# Side-chain changes in a minibinder against a Parcubacteria phosphohydrolase

The target was a metal-dependent phosphohydrolase from the Parcubacteria group, or possibly one domain of it.

Target sequence: MATMEKEITLPTGVVLREPESSSLPESQKHFLLFIPWDDKYLSNVPEKYRSYFLDCLPELGVRTTDVHVAVCFSFFEKLILAYEKEINEMIDRDVVALAFILHDIGWSRLNEKEIAESLGIKGLVLTGNSLTPKEKHAIEGEKIAIEKL

The site was mostly helical. Nonpolar target residues such as Phe75, Leu79, Val95, Leu98 and Phe100 lay among charged ones such as Lys78, Glu86, Asp94 and Glu142. The binder had 76 residues and met this surface with three helices.

Starting binder: MKFFKIKKNKEYEEILEEFAERYIRAGVMSREEARDTFETLLLLFAKLPKSKSKNKKEQVKIILKELRKFLKEENQ

This is the structural model for those sequences.
Amino acid sequence: MATMEKEITLPTGVVLREPESSSLPESQKHFLLFIPWDDKYLSNVPEKYRSYFLDCLPELGVRTTDVHVAVCFSFFEKLILAYEKEINEMIDRDVVALAFILHDIGWSRLNEKEIAESLGIKGLVLTGNSLTPKEKHAIEGEKIAIEKL
Amino acid sequence: MKFFKIKKNKEYEEILEEFAERYIRAGVMSREEARDTFETLLLLFAKLPKSKSKNKKEQVKIILKELRKFLKEENQ
Repeated sequence: MATMEKEITLPTGVVLREPESSSLPESQKHFLLFIPWDDKYLSNVPEKYRSYFLDCLPELGVRTTDVHVAVCFSFFEKLILAYEKEINEMIDRDVVALAFILHDIGWSRLNEKEIAESLGIKGLVLTGNSLTPKEKHAIEGEKIAIEKL
Repeated sequence: MKFFKIKKNKEYEEILEEFAERYIRAGVMSREEARDTFETLLLLFAKLPKSKSKNKKEQVKIILKELRKFLKEENQ
């Protein structure tokens, strides 16, 4: 068993974990805390999209993106139905589901400093880049999506 | 974020309350994160291509491009 990980259990029972290794100083590692993936979340993803989600899962395992996407799918159908009712028009669930899976996949291409900046160190430029982490993750996500589609 | 907020209608608020019972109280998702998710999903809906003649893969690429543009404009 790997023993280099640290875990924090919140009063609600949610487990947060530190990465096994990190290039960040110890005082900044808390910005990299994430909810570890658990197969129980897969049931939130409609069966039609599960194989595609699983294929993407290794690249969704940054910034808690995998858990976030799976949890968000739990209200996917209800929000779509509410939106279709509002606009009085059917929308393509397949297109939206794929976009949802892929829109945050670009976090996998950012380094730890960029991830930490996105999560809490506002006003402190860790990377020196002219692009914000959010802009960069969208650019990188678009590139990955071309590969996956 | 100025483009979309969750509309103050009964159906969206009911969905948000369901998340409060299931995920927000458990600490898996904050209420702010849930609202941001609703806004992101609605943004993706709003960016669906007007023409349905494009195949689904191309439609997905268009949505992601429009999201990238939105995030760039949000920064200035």

Every structure and binding effect here was computed, not measured. Each variant was built on the best design so far, called the current lead, and compared with it. Changes always refer to the binder.

## 1. Y12R+F38I+V60N+L71V

Binder Tyr12 hydrogen-bonded to target Glu86, Phe38 touched target Leu79, and Val60 sat against target Val95, Leu98 and Leu149. Binder Leu71 made only marginal contact.

With these changes, predicted binding fell sharply. No reliable pose emerged. A polar asparagine among nonpolar neighbours was a plausible cost, but no change was isolated.

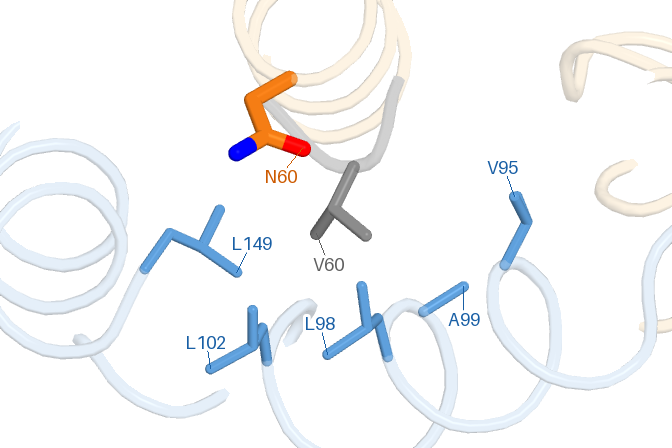
V60N near target Val95, Leu98 and Leu149, with the old side chain gray, the new one orange and target residues blue. Throughout, dashed lines are the polar contacts of just the one model drawn; some don't hold up in repeat predictions, and the text doesn't count them.

## 2. F19M+Q59A

Binder Phe19, in helix 1, rested on target Phe75, and Gln59, in helix 3, touched target Val95.

Predicted binding after these changes was weaker. Both new residues kept the same partners, while binder Asn75 lost its hydrogen bond to target Glu135. Flexible methionine may have fitted less well than an aromatic ring, or alanine may have covered too little surface.

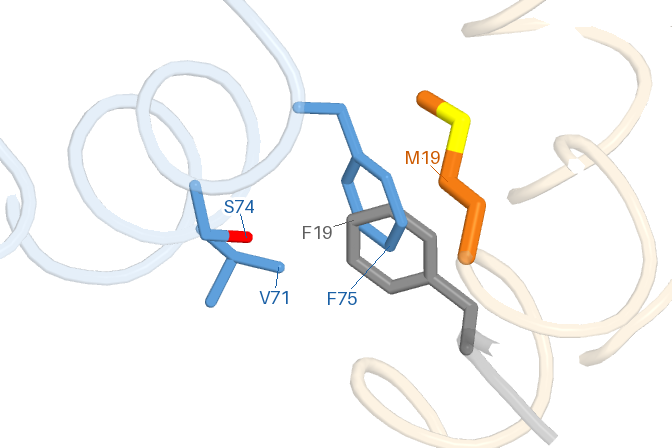
F19M beside target Val71, Ser74 and Phe75.

## 3. E18I

Binder Glu18, in helix 1, formed a salt bridge with target Lys78.

Swapping in isoleucine left a much weaker predicted binder. Ile18 touched target Phe75, but the bridge was gone, and binder Tyr12 lost its hold on target Ala82 and Glu86. New contacts elsewhere did not compensate, suggesting that the charge pair helped position the helix.

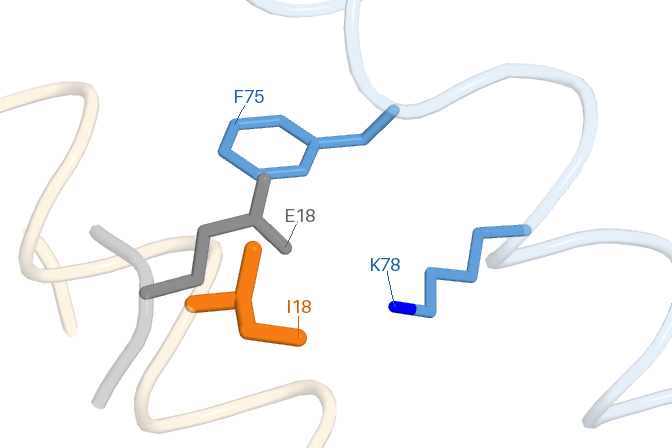
E18I near target Phe75 and Lys78, with the old binder laid onto the new pose.

## 4. Y23F+F45Y+L64E+N75T

Binder Tyr23 touched target Val71, and Phe45 nestled among target Leu79, Ile80, Tyr83, Ile91 and Val96. In helix 3, Leu64 met target Leu102 and His103, while Asn75 hydrogen-bonded to target Thr132 and Glu135.

These changes drove predicted binding far down, and the complex could not be modelled with confidence. Burying a hydroxyl at 45 or a charge at 64 could have been costly, though neither was tested alone.

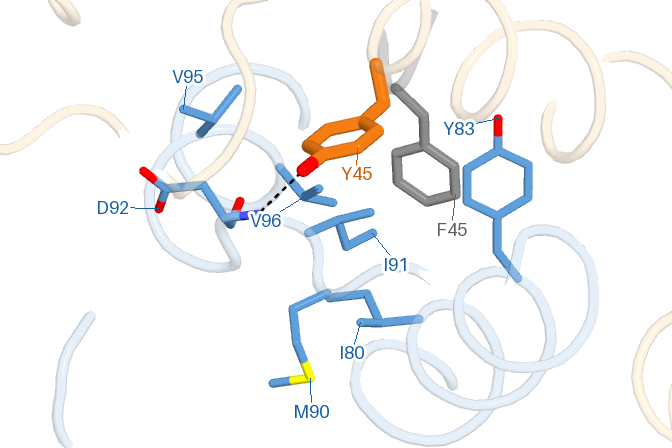
F45Y among target Ile80, Tyr83, Ile91 and Val96.

## 5. K56R

Binder Lys56, in helix 3, bridged to target Asp92 and Asp94 and lay against target Val95.

Binding after K56R was predicted to be far weaker, with no dependable pose. The positive charge was preserved, so the broader guanidinium group may have fitted poorly, but no contacts were available to confirm this.

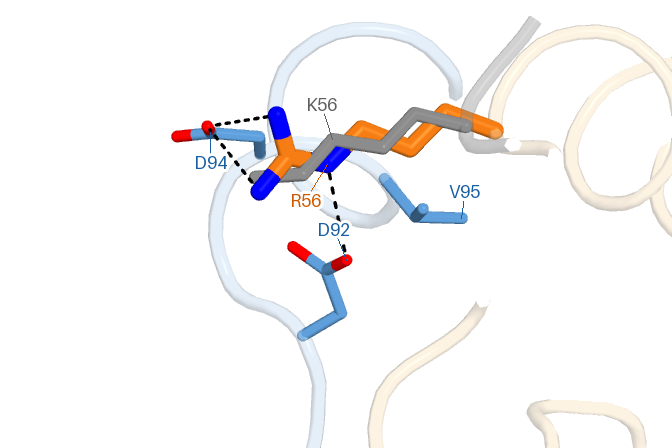
K56R beside target Asp92, Asp94 and Val95.

## 6. L44M+V60A

Binder Leu44, in helix 2, grazed target Ala99 and Phe100. Binder Val60 contacted target Val95, Leu98 and Leu149.

Swapping in this pair left a far poorer predicted binder. Met44 engaged target Ala99, Phe100 and His103, but Ala60 retained only target Leu98. An underfilled hydrophobic patch at 60 was the likelier cause, although the changes were not separated.

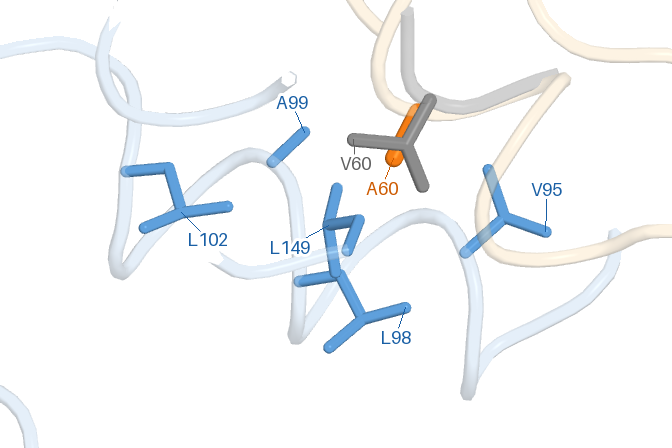
V60A near target Val95, Leu98 and Leu149.

## 7. F38Y+L41K+K61W+N75L

In helix 2, binder Phe38 and Leu41 touched target Leu79 and Phe100, respectively. Binder Lys61 lay along target Ile146 and Leu149, and Asn75 bonded to target Thr132 and Glu135.

With these changes, predicted binding dropped steeply, and no trustworthy pose was found. Lysine at 41 probably put a charge in oily surroundings, but the other changes could also have contributed.

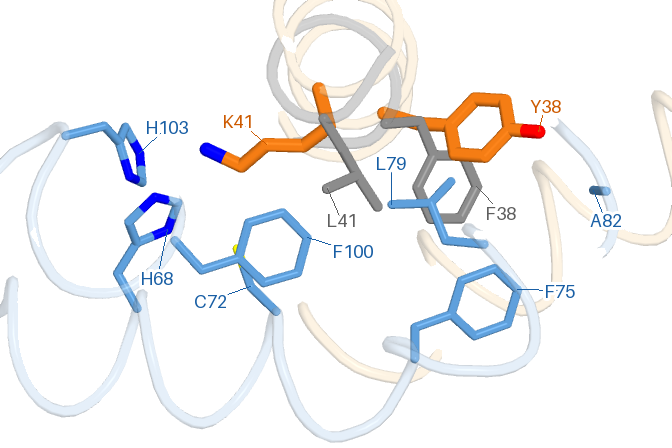
L41K and F38Y near target Cys72, Phe75, Leu79 and Phe100.

## 8. R25I

Binder Arg25, in helix 1, only brushed target Thr12.

Computed binding after R25I was weaker. Ile25 found no steady partner, and binder Phe19 gained contact with target Val71. These contacts did not explain the decline.

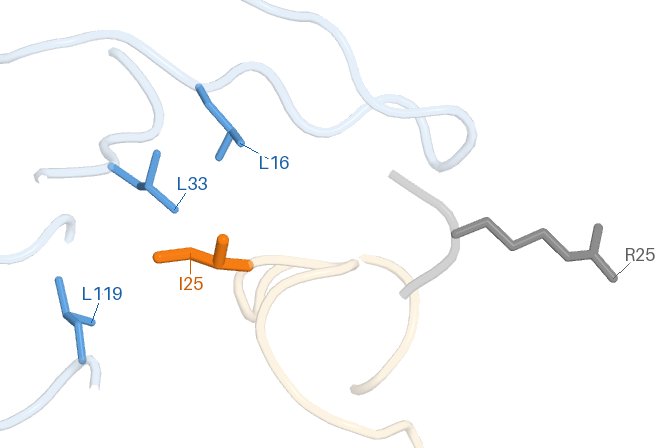
R25I with target Leu16, Leu33 and Leu119, the old binder laid onto the new pose.

## 9. A46Y

Binder Ala46, in helix 2, scarcely reached target Tyr83.

Swapping in tyrosine gave a stronger predicted binder, which became the current lead. Tyr46 lay against target Tyr83 and Glu86 and hydrogen-bonded to the latter, while the backbone of binder Phe45 gained a hydrogen bond to target Tyr83. The ring apparently filled unused space and brought its hydroxyl to an acceptor.

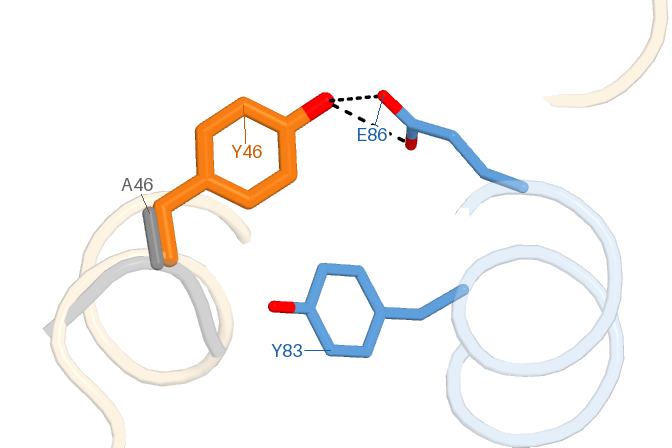
A46Y beside target Tyr83 and Glu86.

## 10. V28I+M29L+T37E+K61I

In the binder's loop, Val28 touched target Ile35 and Met29 skimmed target His68. Binder Thr37 also met target His68, and Lys61 lay on target Ile146 and Leu149.

With these changes, predicted binding went up, and all were carried into the current lead. Binder Glu37 hydrogen-bonded to target His68, despite sitting near the like charge of target Asp104. Binder Ile61 added target Ala145 to its partners, while Ile28 made only light contacts and Leu29 no steady ones. The new hydrogen bond and nonpolar packing were plausible contributors, but neither was isolated.

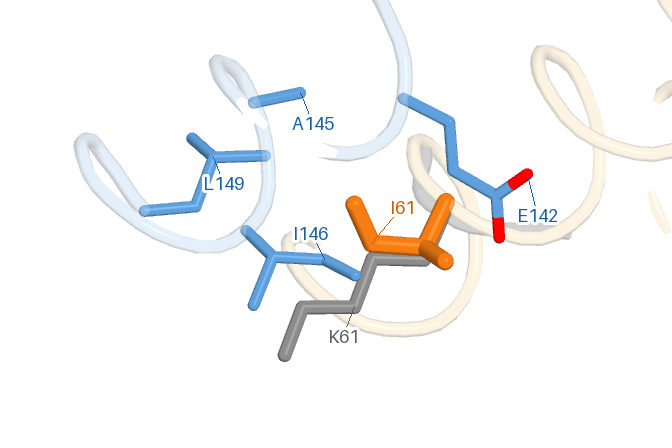
K61I near target Glu142, Ala145, Ile146 and Leu149.

## 11. E32D+R68K

Binder Glu32, in helix 2, had no steady partner. Binder Arg68, in helix 3, touched target Ala138 and Ile139 and bridged to target Glu142.

Predicted binding after these changes was about the same, so they were not kept. Lys68 reproduced the arginine's contacts and Asp32 stayed unengaged, although binder Glu37 lost touch with target His68. Either long, positive side chain seemed to serve at 68.

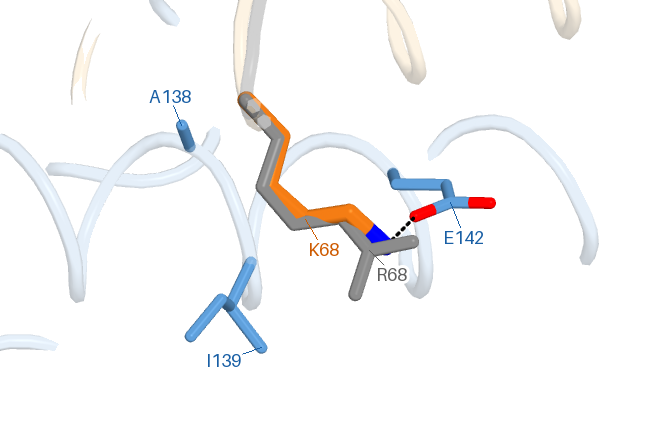
R68K beside target Ala138, Ile139 and Glu142.

## 12. I15A+A26G+L41N+Q59G

Binder Ile15 contacted target Phe75, Lys78 and Leu79, and Ala26 grazed target Val14 and Ile35. Binder Leu41 sat among target Cys72, Leu79 and Phe100, and Gln59 touched target Val95.

Swapping in these residues left a much weaker predicted binder that could not be placed reliably. They removed nonpolar surface and put glycines into helices, so both packing and folding may have suffered.

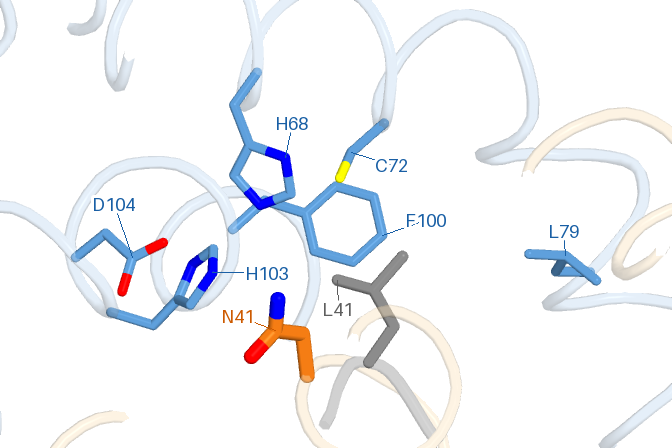
L41N near target Cys72, Leu79 and Phe100.

## 13. Y12V+I61V

Binder Tyr12, in helix 1, touched target Ala82 and hydrogen-bonded to target Glu86. Binder Ile61 covered target Ala145, Ile146 and Leu149.

With both changed to valine, predicted binding fell a long way. Val12 touched target Ala82 and Tyr83, but neither it nor binder Tyr46 held target Glu86. Val61 retained only target Ile146. Both valines were probably too short, though their shares of the loss were unknown.

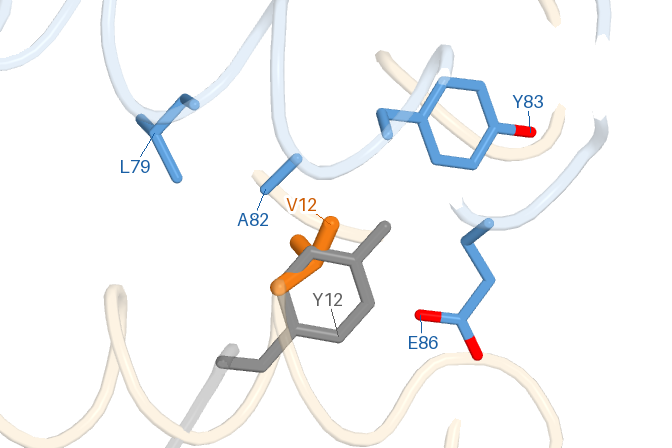
Y12V near target Ala82, Tyr83 and Glu86.

## 14. L67K

Binder Leu67, in helix 3, made slight contact with target His103.

Modelled binding after L67K was weaker. Lys67 bridged to target Asp104 and hydrogen-bonded to target His137 and the His103 backbone. However, binder Tyr23 and Glu37 both loosened their hold on target His68. The new bonds may not have repaid those losses and the cost of stripping water from lysine.

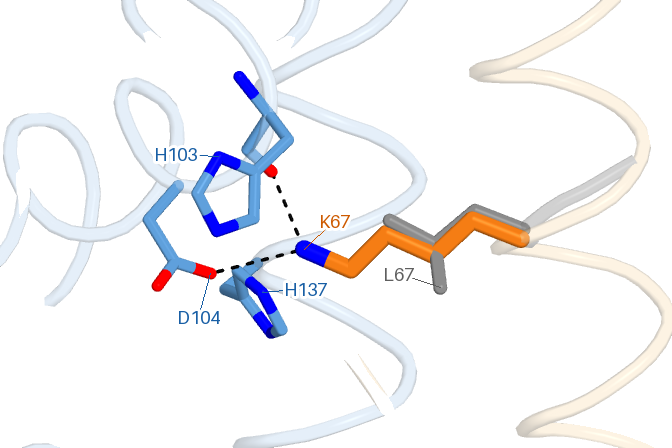
L67K beside target His103, Asp104 and His137.

## 15. E11Q

Binder Glu11, in helix 1, touched target Ala82 and formed a salt bridge with target Lys85.

Swapping in glutamine left a roughly equal predicted binder, and the current lead stood. Gln11 kept the contact with target Ala82 but lost the bridge, which therefore seemed to contribute little.

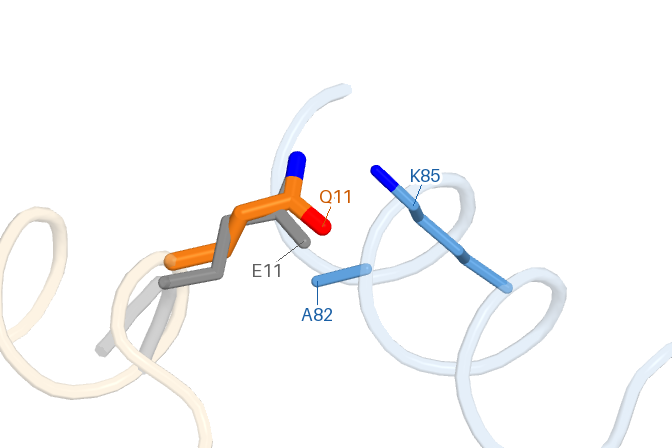
E11Q near target Ala82 and Lys85.

## 16. Y23E+K56L

In the current lead, binder Tyr23 lay against target His68 and hydrogen-bonded to it. Binder Lys56 bridged to target Asp92 and Asp94 and touched target Val95.

With these changes, predicted binding rose, and both were kept. Glu23 preserved the hydrogen bond and touched target Val71, while binder Ile28 settled against target His68. Leu56 gave up the bridges but contacted target Asp94, Val95 and Leu98. Alongside K56R, this suggested that fit mattered more than charge at 56, although Y23E may have supplied the gain.

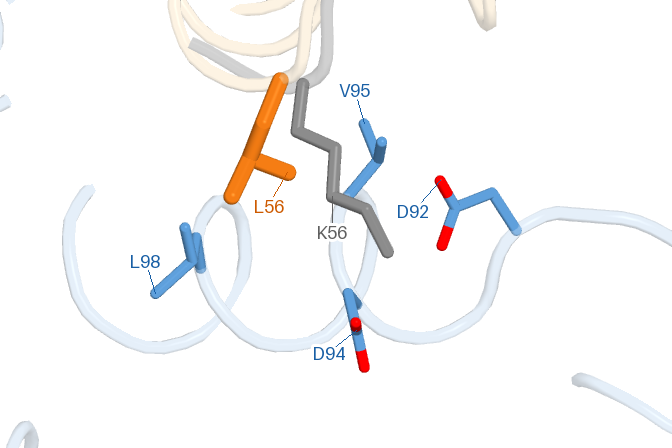
K56L near target Asp92, Asp94, Val95 and Leu98.

## What the predictions favored

Variant 16 was the best design overall. It carried Y23E+V28I+M29L+T37E+A46Y+K56L+K61I, had a confidently modelled interface, and was predicted to bind far better than the start.

Final binder: MKFFKIKKNKEYEEILEEFAEREIRAGILSREEARDEFETLLLLFYKLPKSKSKNLKEQVIIILKELRKFLKEENQ

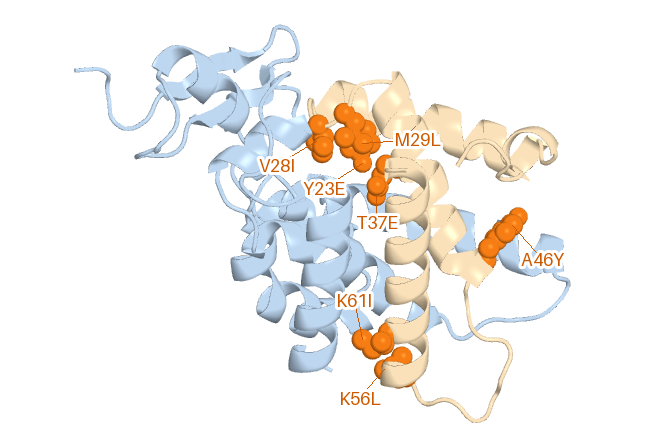
The final complex, with the target pale blue, the binder pale orange and side chains that differ from the start as orange spheres.

The predictions favored a broad nonpolar core. Binder Ile15, Phe19, Phe38, Leu41 and Phe45 covered the target surface around Phe75, Leu79 and Phe100. In helix 3, binder Leu56, Val60, Ile61 and Leu64 covered target Val95, Leu98, Leu102 and Ile146. Variants that shrank these side chains or made them more polar fared poorly, though always with several changes at once.

Around that core, the predictions favored an acid at binder position 18 for target Lys78, tyrosines at 12 and 46 for target Glu86, and hydrogen-bonding groups at 23 and 37 for target His68. Arginine or lysine at 68 suited target Glu142, whereas the charge at 11 was dispensable. The single changes to avoid were isoleucine at 18 or 25, arginine at 56 and lysine at 67. Neither preserving a charge nor adding polar bonds guaranteed a favorable prediction.